# Designing a minibinder against glycerol-3-phosphate dehydrogenase

A methionine lies in the middle of this site, a flexible, oily side chain on a mostly helical surface with charged residues nearby. It belongs to our target, glycerol-3-phosphate dehydrogenase [NAD(P)+] from Synergistota. Every structure and binding outcome here is computed rather than measured.

The target: MSRITVFGGGSWGTALALSAARSGHSVLIWCRREEQAAAINSERRNPDYLQSAELPGTVSATSDAGLAASFSSNWVLALPTQSLRAFLPFIRPLFQPGREICNLAKGIEIGTGARVSEIVDELLPGCEYTVLSGPSFAAEVARGLPTALAAASRRRESARLWQSMLNARTLRVYTSQDVAGVETGGAVKNIMAIASGMALALGLGDNARAALVSRGLAEIMRLGEALGAHPQTLAGLTGMGDLVLTCYSEQSRNFRLGAALGRGLSLEDAQRQVGQTAEGAFTARAVVECAGRLSVDMPISLGVNRLLYEGSSPQEELDRLVSRDAKEEYPPDMMWGSSRAKLPKRERDV

The starting binder, 92 residues long: MDKEERDRNLSRFLLQMIKFTESMSENPGDNPEEFENIRKEMEELLEPLEKISDDIDDPDFNIVFRYAKIFLDEMEEFLKNAKDDDDDDDDN

Modelled complex:
Amino acid sequence: MSRITVFGGGSWGTALALSAARSGHSVLIWCRREEQAAAINSERRNPDYLQSAELPGTVSATSDAGLAASFSSNWVLALPTQSLRAFLPFIRPLFQPGREICNLAKGIEIGTGARVSEIVDELLPGCEYTVLSGPSFAAEVARGLPTALAAASRRRESARLWQSMLNARTLRVYTSQDVAGVETGGAVKNIMAIASGMALALGLGDNARAALVSRGLAEIMRLGEALGAHPQTLAGLTGMGDLVLTCYSEQSRNFRLGAALGRGLSLEDAQRQVGQTAEGAFTARAVVECAGRLSVDMPISLGVNRLLYEGSSPQEELDRLVSRDAKEEYPPDMMWGSSRAKLPKRERDV
Amino acid sequence: MDKEERDRNLSRFLLQMIKFTESMSENPGDNPEEFENIRKEMEELLEPLEKISDDIDDPDFNIVFRYAKIFLDEMEEFLKNAKDDDDDDDDN
């Protein structure tokens, strides 16, 4: 049985704390707001996230980052990607090289293009970094429903450490050494979820949406390779599998954000309707910046970025993609309408 | 196989990925026979594409097709490892 510190009292921080506590570990959650920590300790519930879940007595909370940092040598980062650079200096004085750090955040830093591993390596040099990612939703983990995650670390022993601590009857953790691949897959899937939700709201049928998702996979694989991801990782559980699930699940906040935008809501109103932060909006900017620097062609992702930040409409972006598809099938003496053939009448199965 | 047919086969493969991934989220590793059947169906969809893949000059198709093959390989490895972990004889 181990001690685990969780920095961040959001949905994933709470879900991981619950899962670890069910396995007999002691967990201390750091919460930015003192009121949140106090409610967890006194009421055995997080008042802001996963409110129906009762927290075991082995889960405690504090707003004191120093206390949280000294509680254990096993640190979980459950904070938004864009918050990490501002946060990590506060715990740096209590950091020691060799500390085990497991990141749950999915994203790329705006402006720098840095993955979370790169931010953590810069600010906590000498740590043993692991990223935990996969086709899972925090609410399902919190409820104890079956799910799977990958723990990726350059050091095999660190990935196995987090696997051993977090494996449970309903949570299977697999190991990988491809940190860049797992981080990239986790970061970019959410952009395509927005695009898929938008396409559904605009009335695209199942075959047309599958074609859109296929084009998005091509973009993501090109970017992932340019960022150094291993093909097996991008093709696996934390890449294609997670991306496809996210693109077709109404549980995804990014999918629901895209659907709301496709119905004509402003970004502000769409985010309010979703009710919680959809990180894909922030990641879209960072990904487009990376693609520009690396000269990676990402037309769907660029379209999402224009929709979110540059005032284009969902219909304008759909029209742009349709026009591009027609140009791709120019030279064959064969059918120019191969993209249109992906929009057949009702199908019996797909 | 013309372009329309190959694109249809690849799209059907990706829709089978949805079936696998949904089953994984709901019942990870609990039904290896179901997952093996899905893998075999996906393999059958890719087989005709492999016969013609060297002749296709479409960068988006080529990278997605390559990753679809890798996905099948990773799926097979996942199913192998899930069986080994479920044995639980001697813990690692």
């Amino acid at each position: 049985m181990s001690r685990i510190t969780v920095f961040g009292g959001g949905s994933w921080g709470t879900a991981l704390a619950l899962s670890a506590a069910r396995s007999g570990h002691s967990v201390l959650i750091w919460c930015r707001r003192e009121e949140q920590a106090a409610a967890i300790n006194s009421e055995r519930r997080n008042p802001d996230y996963l409110q129906s879940a009762e927290l075991p007595g082995t889960v405690s909370a504090t707003s004191d980052a120093g206390l949280a940092a000294s509680f254990s040598s096993n640190w979980v980062l459950a904070l938004p990607t864009q918050s990490l650079r501002a946060f990590l200096p506060f715990i740096r004085p209590l950091f020691q090289p060799g500390r085990e750090i497991c990141n749950l955040a999915k994203g790329i830093e705006i402006g720098t293009g840095a993955r979370v591993s790169e931010i953590v390596d810069e600010l906590l040099p000498g740590c043993e970094y692991t990223v935990l990612s996969g086709p899972s939703f925090a609410a399902e983990v919190a409820r104890g429903l079956p799910t799977a995650l990958a723990a990726a670390s350059r050091r095999r022993e660190s990935a196995r450490l987090w696997q051993s601590m977090l494996n449970a009857r309903t949570l299977r953790v697999y190991t990988s050494q491809d940190v860049a691949g797992v981080e990239t897959g986790g970061a970019v899937k959410n952009i395509m979820a927005i695009a898929s939700g938008m396409a559904l709201a605009l009335g695209l049928g199942d075959n047309a949406r599958a074609a859109l998702v296929s084009r998005g996979l091509a973009e993501i694989m090109r970017l992932g390779e340019a960022l150094g991801a291993h093909p097996q990782t991008l093709a696996g559980l934390t890449g294609m599998g997670d991306l496809v699930l996210t693109c077709y699940s109404e549980q995804s906040r990014n999918f629901r954000l895209g659907a709301a935008l496709g119905r004509g809501l402003s970004l502000e109103d769409a985010q309010r309707q979703v009710g919680q932060t959809a990180e894909g909006a922030f990641t879209a900017r960072a990904v487009v910046e990376c693609a520009g620097r690396l000269s990676v062609d990402m037309p769907i992702s660029l379209g999402v970025n224009r929709l979110l930040y540059e005032g284009s409409s969902p219909q304008e972006e759909l029209d742009r993609l349709v026009s591009r598809d027609a140009k791709e099938e120019y030279p064959p003496d064969m059918m120019w309408g191969s993209s249109r053939a992906k929009l057949p009448k009702r199908e019996r199965d797909v | 196989m013309d372009k329309e047919e190959r694109d249809r086969n690849l799209s059907r493969f990706l829709l089978q990925m949805i079936k696998f991934t949904e089953s994984m989220s709901e019942n990870p590793g609990d039904n290896p026979e179901e997952f093996e059947n899905i893998r075999k169906e996906m393999e059958e969809l890719l087989e005709p594409l492999e016969k013609i893949s060297d002749d296709i000059d479409d960068p988006d198709f080529n990278i997605v097709f390559r990753y679809a093959k890798i996905f099948l390989d990773e799926m097979e490895e996942f199913l192998k490892n899930a069986k080994d972990d479920d044995d639980d004889d001697d813990d690692n």

That methionine is the target's M240, and the binder reaches it with helices 1 and 3. Each round makes its changes to the running best binder.

## The front of helix 1

Round 1 changes L to F at position 14, where leucine rests against target S214 and L217, and D to A at position 88, a loop residue with no lasting contact. Does this improve binding?

Prediction: Yes, binding goes up, and this becomes the running best.

The binder shifts, and F14 keeps leucine's partners while adding target A210, V213 and V244. The larger ring plausibly fills this hydrophobic patch better, though neither change is tested alone.

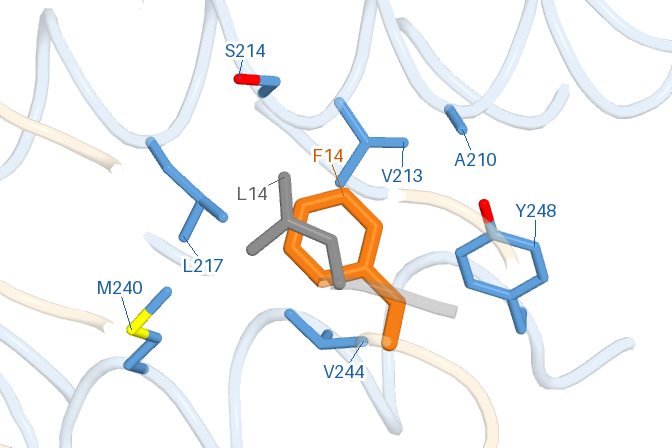
L to F at position 14, with the old side chain gray, the new one orange, and target residues including V213, L217 and V244 blue. Each close-up shows one of several predicted models, with close polar atoms joined by dashes; the text follows the consensus of the predictions, so the two can differ.

Round 2 changes E to Y at position 4 and S to I at position 11. Both old residues graze target N207, and the serine also brushes D206 and A210. Which way would binding move?

Prediction: Downward, most likely, so the running best stands.

Y4 reaches target P331 and M334, and I11 presses on N207 and A210, but binder R8, F14 and I18 each lose some packing. The added bulk may disturb how the helix sits.

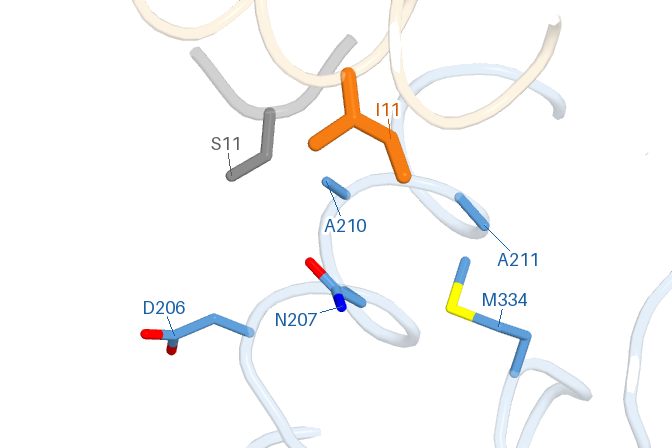
S to I at position 11, beside target D206, N207 and A210.

## The edge near the target's tail

Round 3 changes K to Y at position 3, which skims target E329 from helix 1, and D to W at position 57, a loop residue without a steady partner. Better, worse or a tie?

Prediction: A tie, and neither change is kept.

Y3 still only skims E329, while W57 lies against target E328, Y330, P331 and P332. Extra contact at this edge need not bring stronger predicted binding.

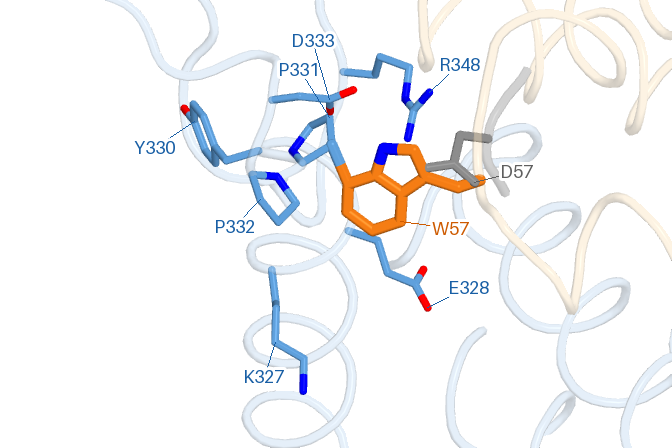
D to W at position 57, near target E328, Y330, P331 and P332.

## Helix 3 and the loops

Round 4 changes R to V at position 66, which forms a salt bridge with target E225, and F to L at position 71, which touches target A235. Both sit in helix 3. Does the binder hold on better?

Prediction: No, it binds far worse, and the pair is dropped.

No reliable pose emerges, so we cannot inspect new contacts. Valine cannot make the salt bridge and leucine offers less surface than phenylalanine; either loss could matter.

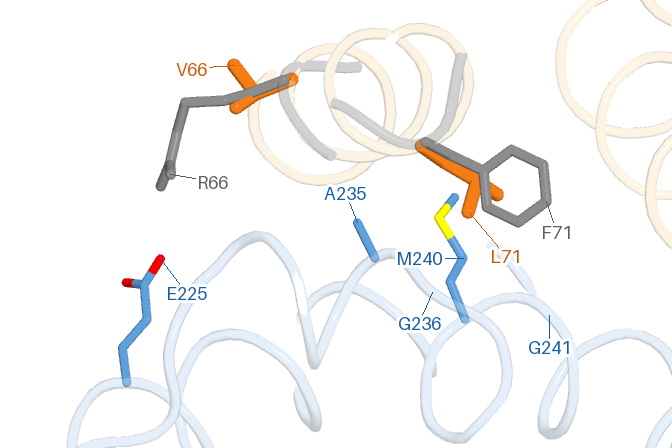
R to V at position 66 and F to L at position 71, overlaid on the earlier pose near target E225, A235 and M240.

Round 5 changes F to E at position 14, R to A at position 66 and Y to F at position 67. Binder F14 covers the hydrophobic patch and R66 pairs with target E225. Binder Y67 hydrogen-bonds to that same glutamate while nestling among target M221, P231, L234 and A235. Where would binding go?

Prediction: Sharply downward, most likely. The running best stays.

The binder cannot be placed with confidence. A charge facing oily residues and the removal of both polar links to E225 are all plausible causes.

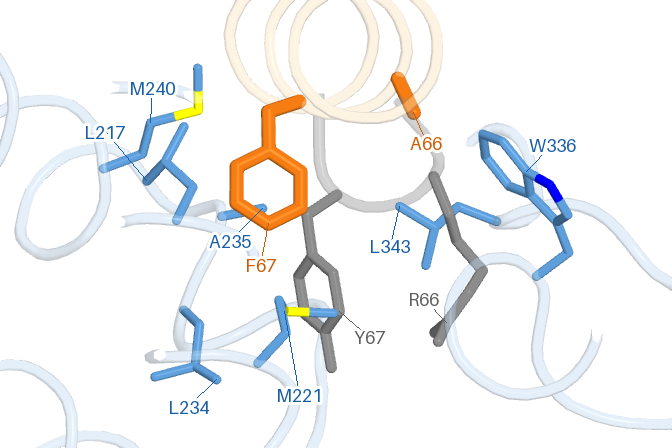
Y to F at position 67 and R to A at position 66, with target M221, L234 and A235.

Round 6 changes P to E at position 28 and D to E at position 58, both loop residues lacking steady target contact. Would you call it better, worse or a tie?

Prediction: Worse by a wide margin, so both are discarded.

E28 meets target P146 and E58 finds no partner. The binder shifts, and F14 loses target V213 and V244. Removing proline may loosen the loop, but the contacts do not clearly explain so large a fall.

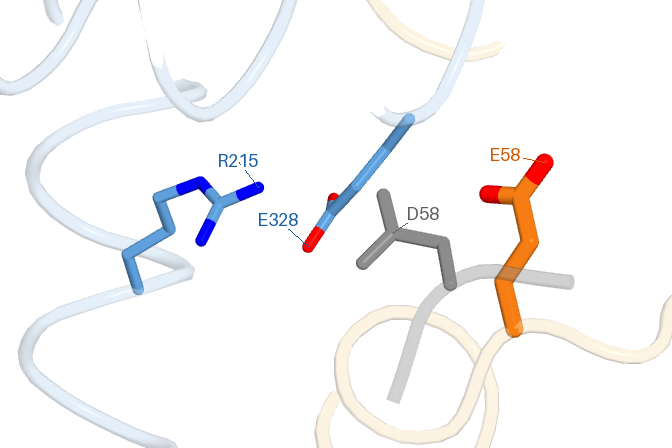
D to E at position 58, near target R215 and E328.

Round 7 changes E to N at position 22, which leans on target L245 from helix 1, and Y to V at position 67, the ring lying against target M221 and E225. Is binding improved?

Prediction: No, it is far weaker, and nothing carries forward.

N22 only grazes target Y248. V67 touches target L217, M221 and A235 but gives up E225, P231 and L234, and the pose moves. Valine is probably too short to stand in for tyrosine, though position 22 may contribute.

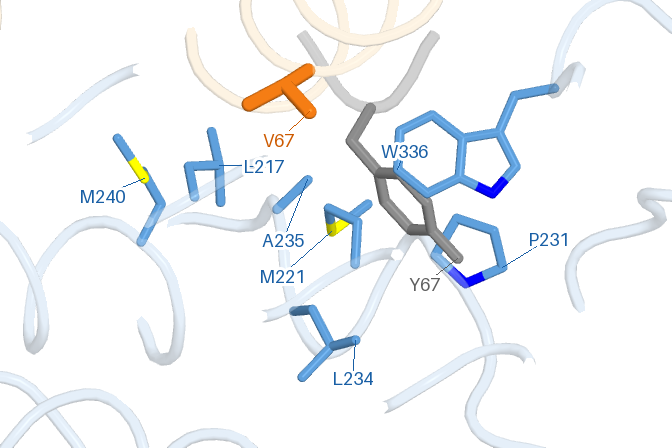
Y to V at position 67, among target L217, M221 and A235.

Round 8 changes K to V at position 3, V to S at position 64 and Y to E at position 67. The lysine brushes target E329, the valine sits on S214, L217 and A218, and the tyrosine fills its niche beside E225. In which direction would these move binding?

Prediction: Steeply downward, most likely, and all are set aside.

There is no trustworthy pose. Serine offers less hydrophobic surface, and a glutamate at 67 might repel target E225.

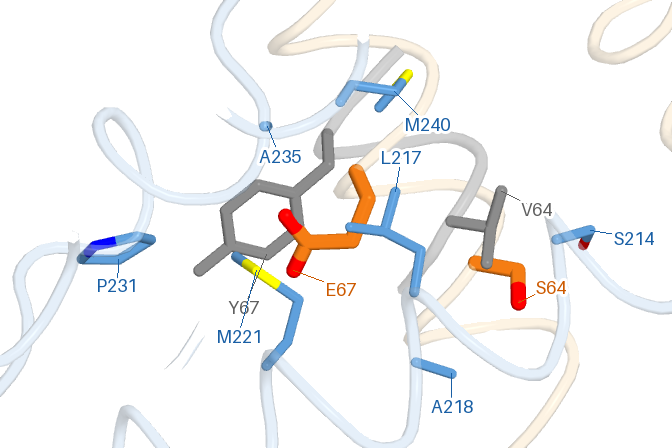
Y to E at position 67 and V to S at position 64, with target L217, A218 and M221.

Round 9 changes N to Q at position 27, a loop residue just reaching target R172, and R to H at position 66, the partner of target E225. Better, worse or level?

Prediction: Worse, leaving the running best in place.

Q27 keeps its faint contact, while H66 has no steady one. Histidine is shorter than arginine and mostly uncharged, so the lost salt bridge is the likelier cause.

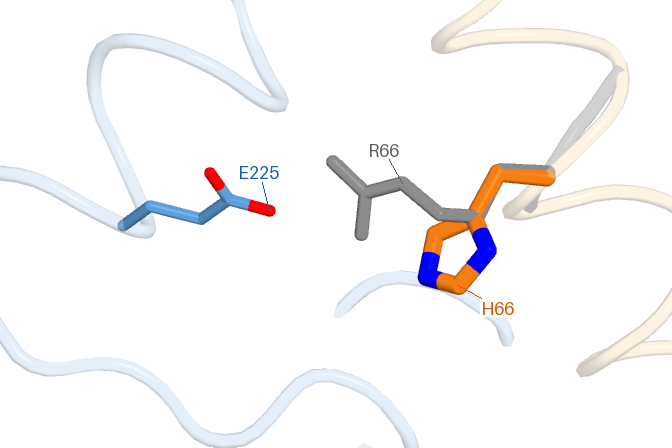
R to H at position 66, opposite target E225.

## The far end of helix 1 and the face of helix 3

Round 10 changes S to M at position 25, which touches target P146 and T147 from helix 1. It also changes S to N at position 53 in helix 2 and N to R at position 62 in helix 3, neither in steady contact. Does the binder bind better?

Prediction: Yes, binding rises, and all three join the running best.

M25 extends its reach to target P135 and A148, and binder T21 gains a hydrogen bond to the backbone of target G241. N53 and R62 remain unengaged, so methionine's added packing is a reasonable explanation, though it is not isolated.

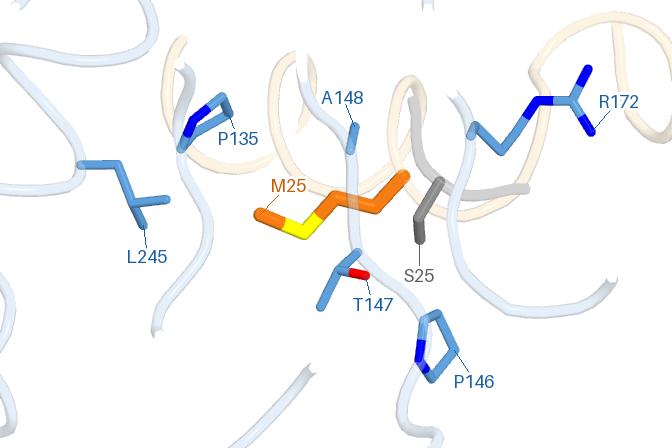
S to M at position 25, beside target P135, P146, T147 and A148.

Round 11 changes F to L at position 61, which lies on target A211, S214 and R215, and A to M at position 68, which scarcely reaches target M240. Where would this helix 3 pair take binding?

Prediction: Probably nowhere. It stays flat, and neither change is kept.

L61 loses the ring's contacts, and M68 still scarcely reaches M240. A new salt bridge between binder R6 and target E329 may help offset the losses.

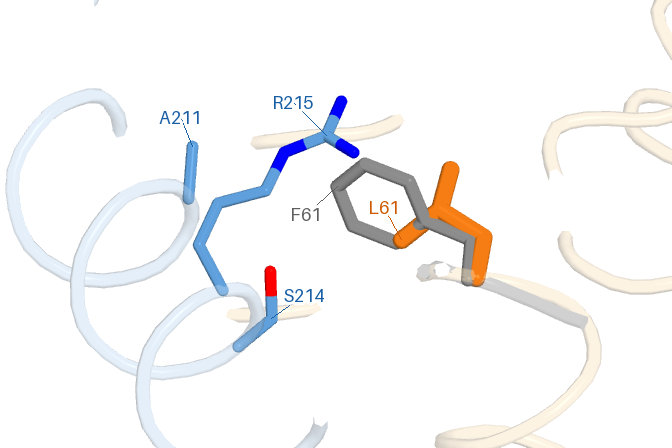
F to L at position 61, near target A211, S214 and R215.

Round 12 changes M to W at position 25, D to L at position 60 and F to V at position 78. The methionine occupies the patch around target P146. In helix 3, the aspartate forms salt bridges with target R215 and R222, and the phenylalanine meets target Y174. Is this better, worse or tied?

Prediction: Much worse, so the running best is unchanged.

No dependable pose is found. Tryptophan may be too bulky, leucine cannot pair with arginines, and valine may fall short of Y174; we cannot separate these effects.

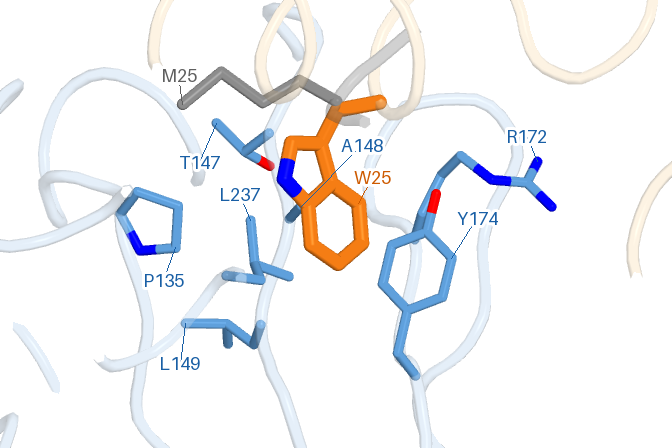
M to W at position 25, overlaid on the earlier pose near target P135, T147 and A148.

Round 13 changes A to M at position 68, which grazes target M240, and F to Q at position 71, now resting on target A235, G236 and M240. Does binding improve?

Prediction: Yes, it goes up, and both changes are kept.

M68 now settles against M240, while Q71 hydrogen-bonds to the backbone of target A235. Since M68 was also part of round 11's tie, its value may depend on its neighbours, perhaps on room left by the departing ring.

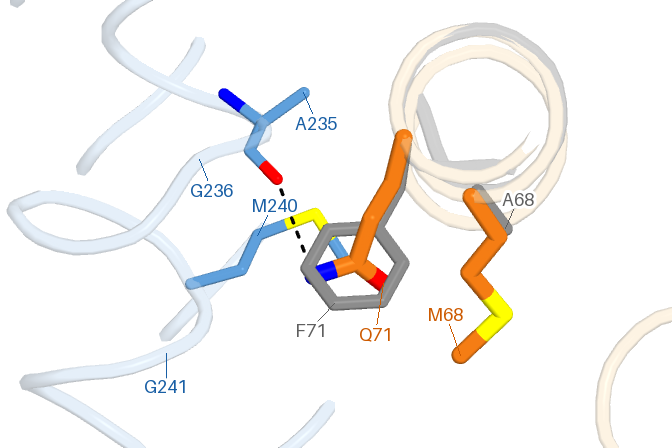
F to Q at position 71 and A to M at position 68, with target A235, G236 and M240.

## The whole interface

The overall best carries the changes from rounds 1, 10 and 13. It is predicted to bind far better than the start, with a confidently modelled interface.

Its sequence: MDKEERDRNLSRFFLQMIKFTESMMENPGDNPEEFENIRKEMEELLEPLEKINDDIDDPDFRIVFRYMKIQLDEMEEFLKNAKDDDDADDDN

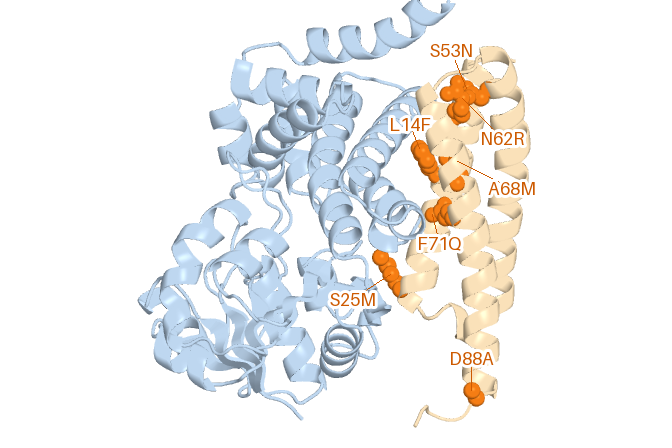
The final complex, with the target pale blue, the binder pale orange and side chains that differ from the start as orange spheres.

So what does this target want? Because the changes came in groups, each position's role is an inference. The predictions favor generous hydrophobic side chains: an aromatic ring at binder position 14 against target V213, L217 and V244, methionine at 25 beside target P135 and P146, and methionine at 68 on target M240, accompanied by glutamine at 71 for a backbone hydrogen bond.

They also favor keeping binder R66 and Y67 on target E225, and binder D60 paired with target R215 and R222. They argue against shortening or charging position 67, removing those salt bridges, adding bulk at 4 and 11 together, or assuming that loop residues without contacts are free to change.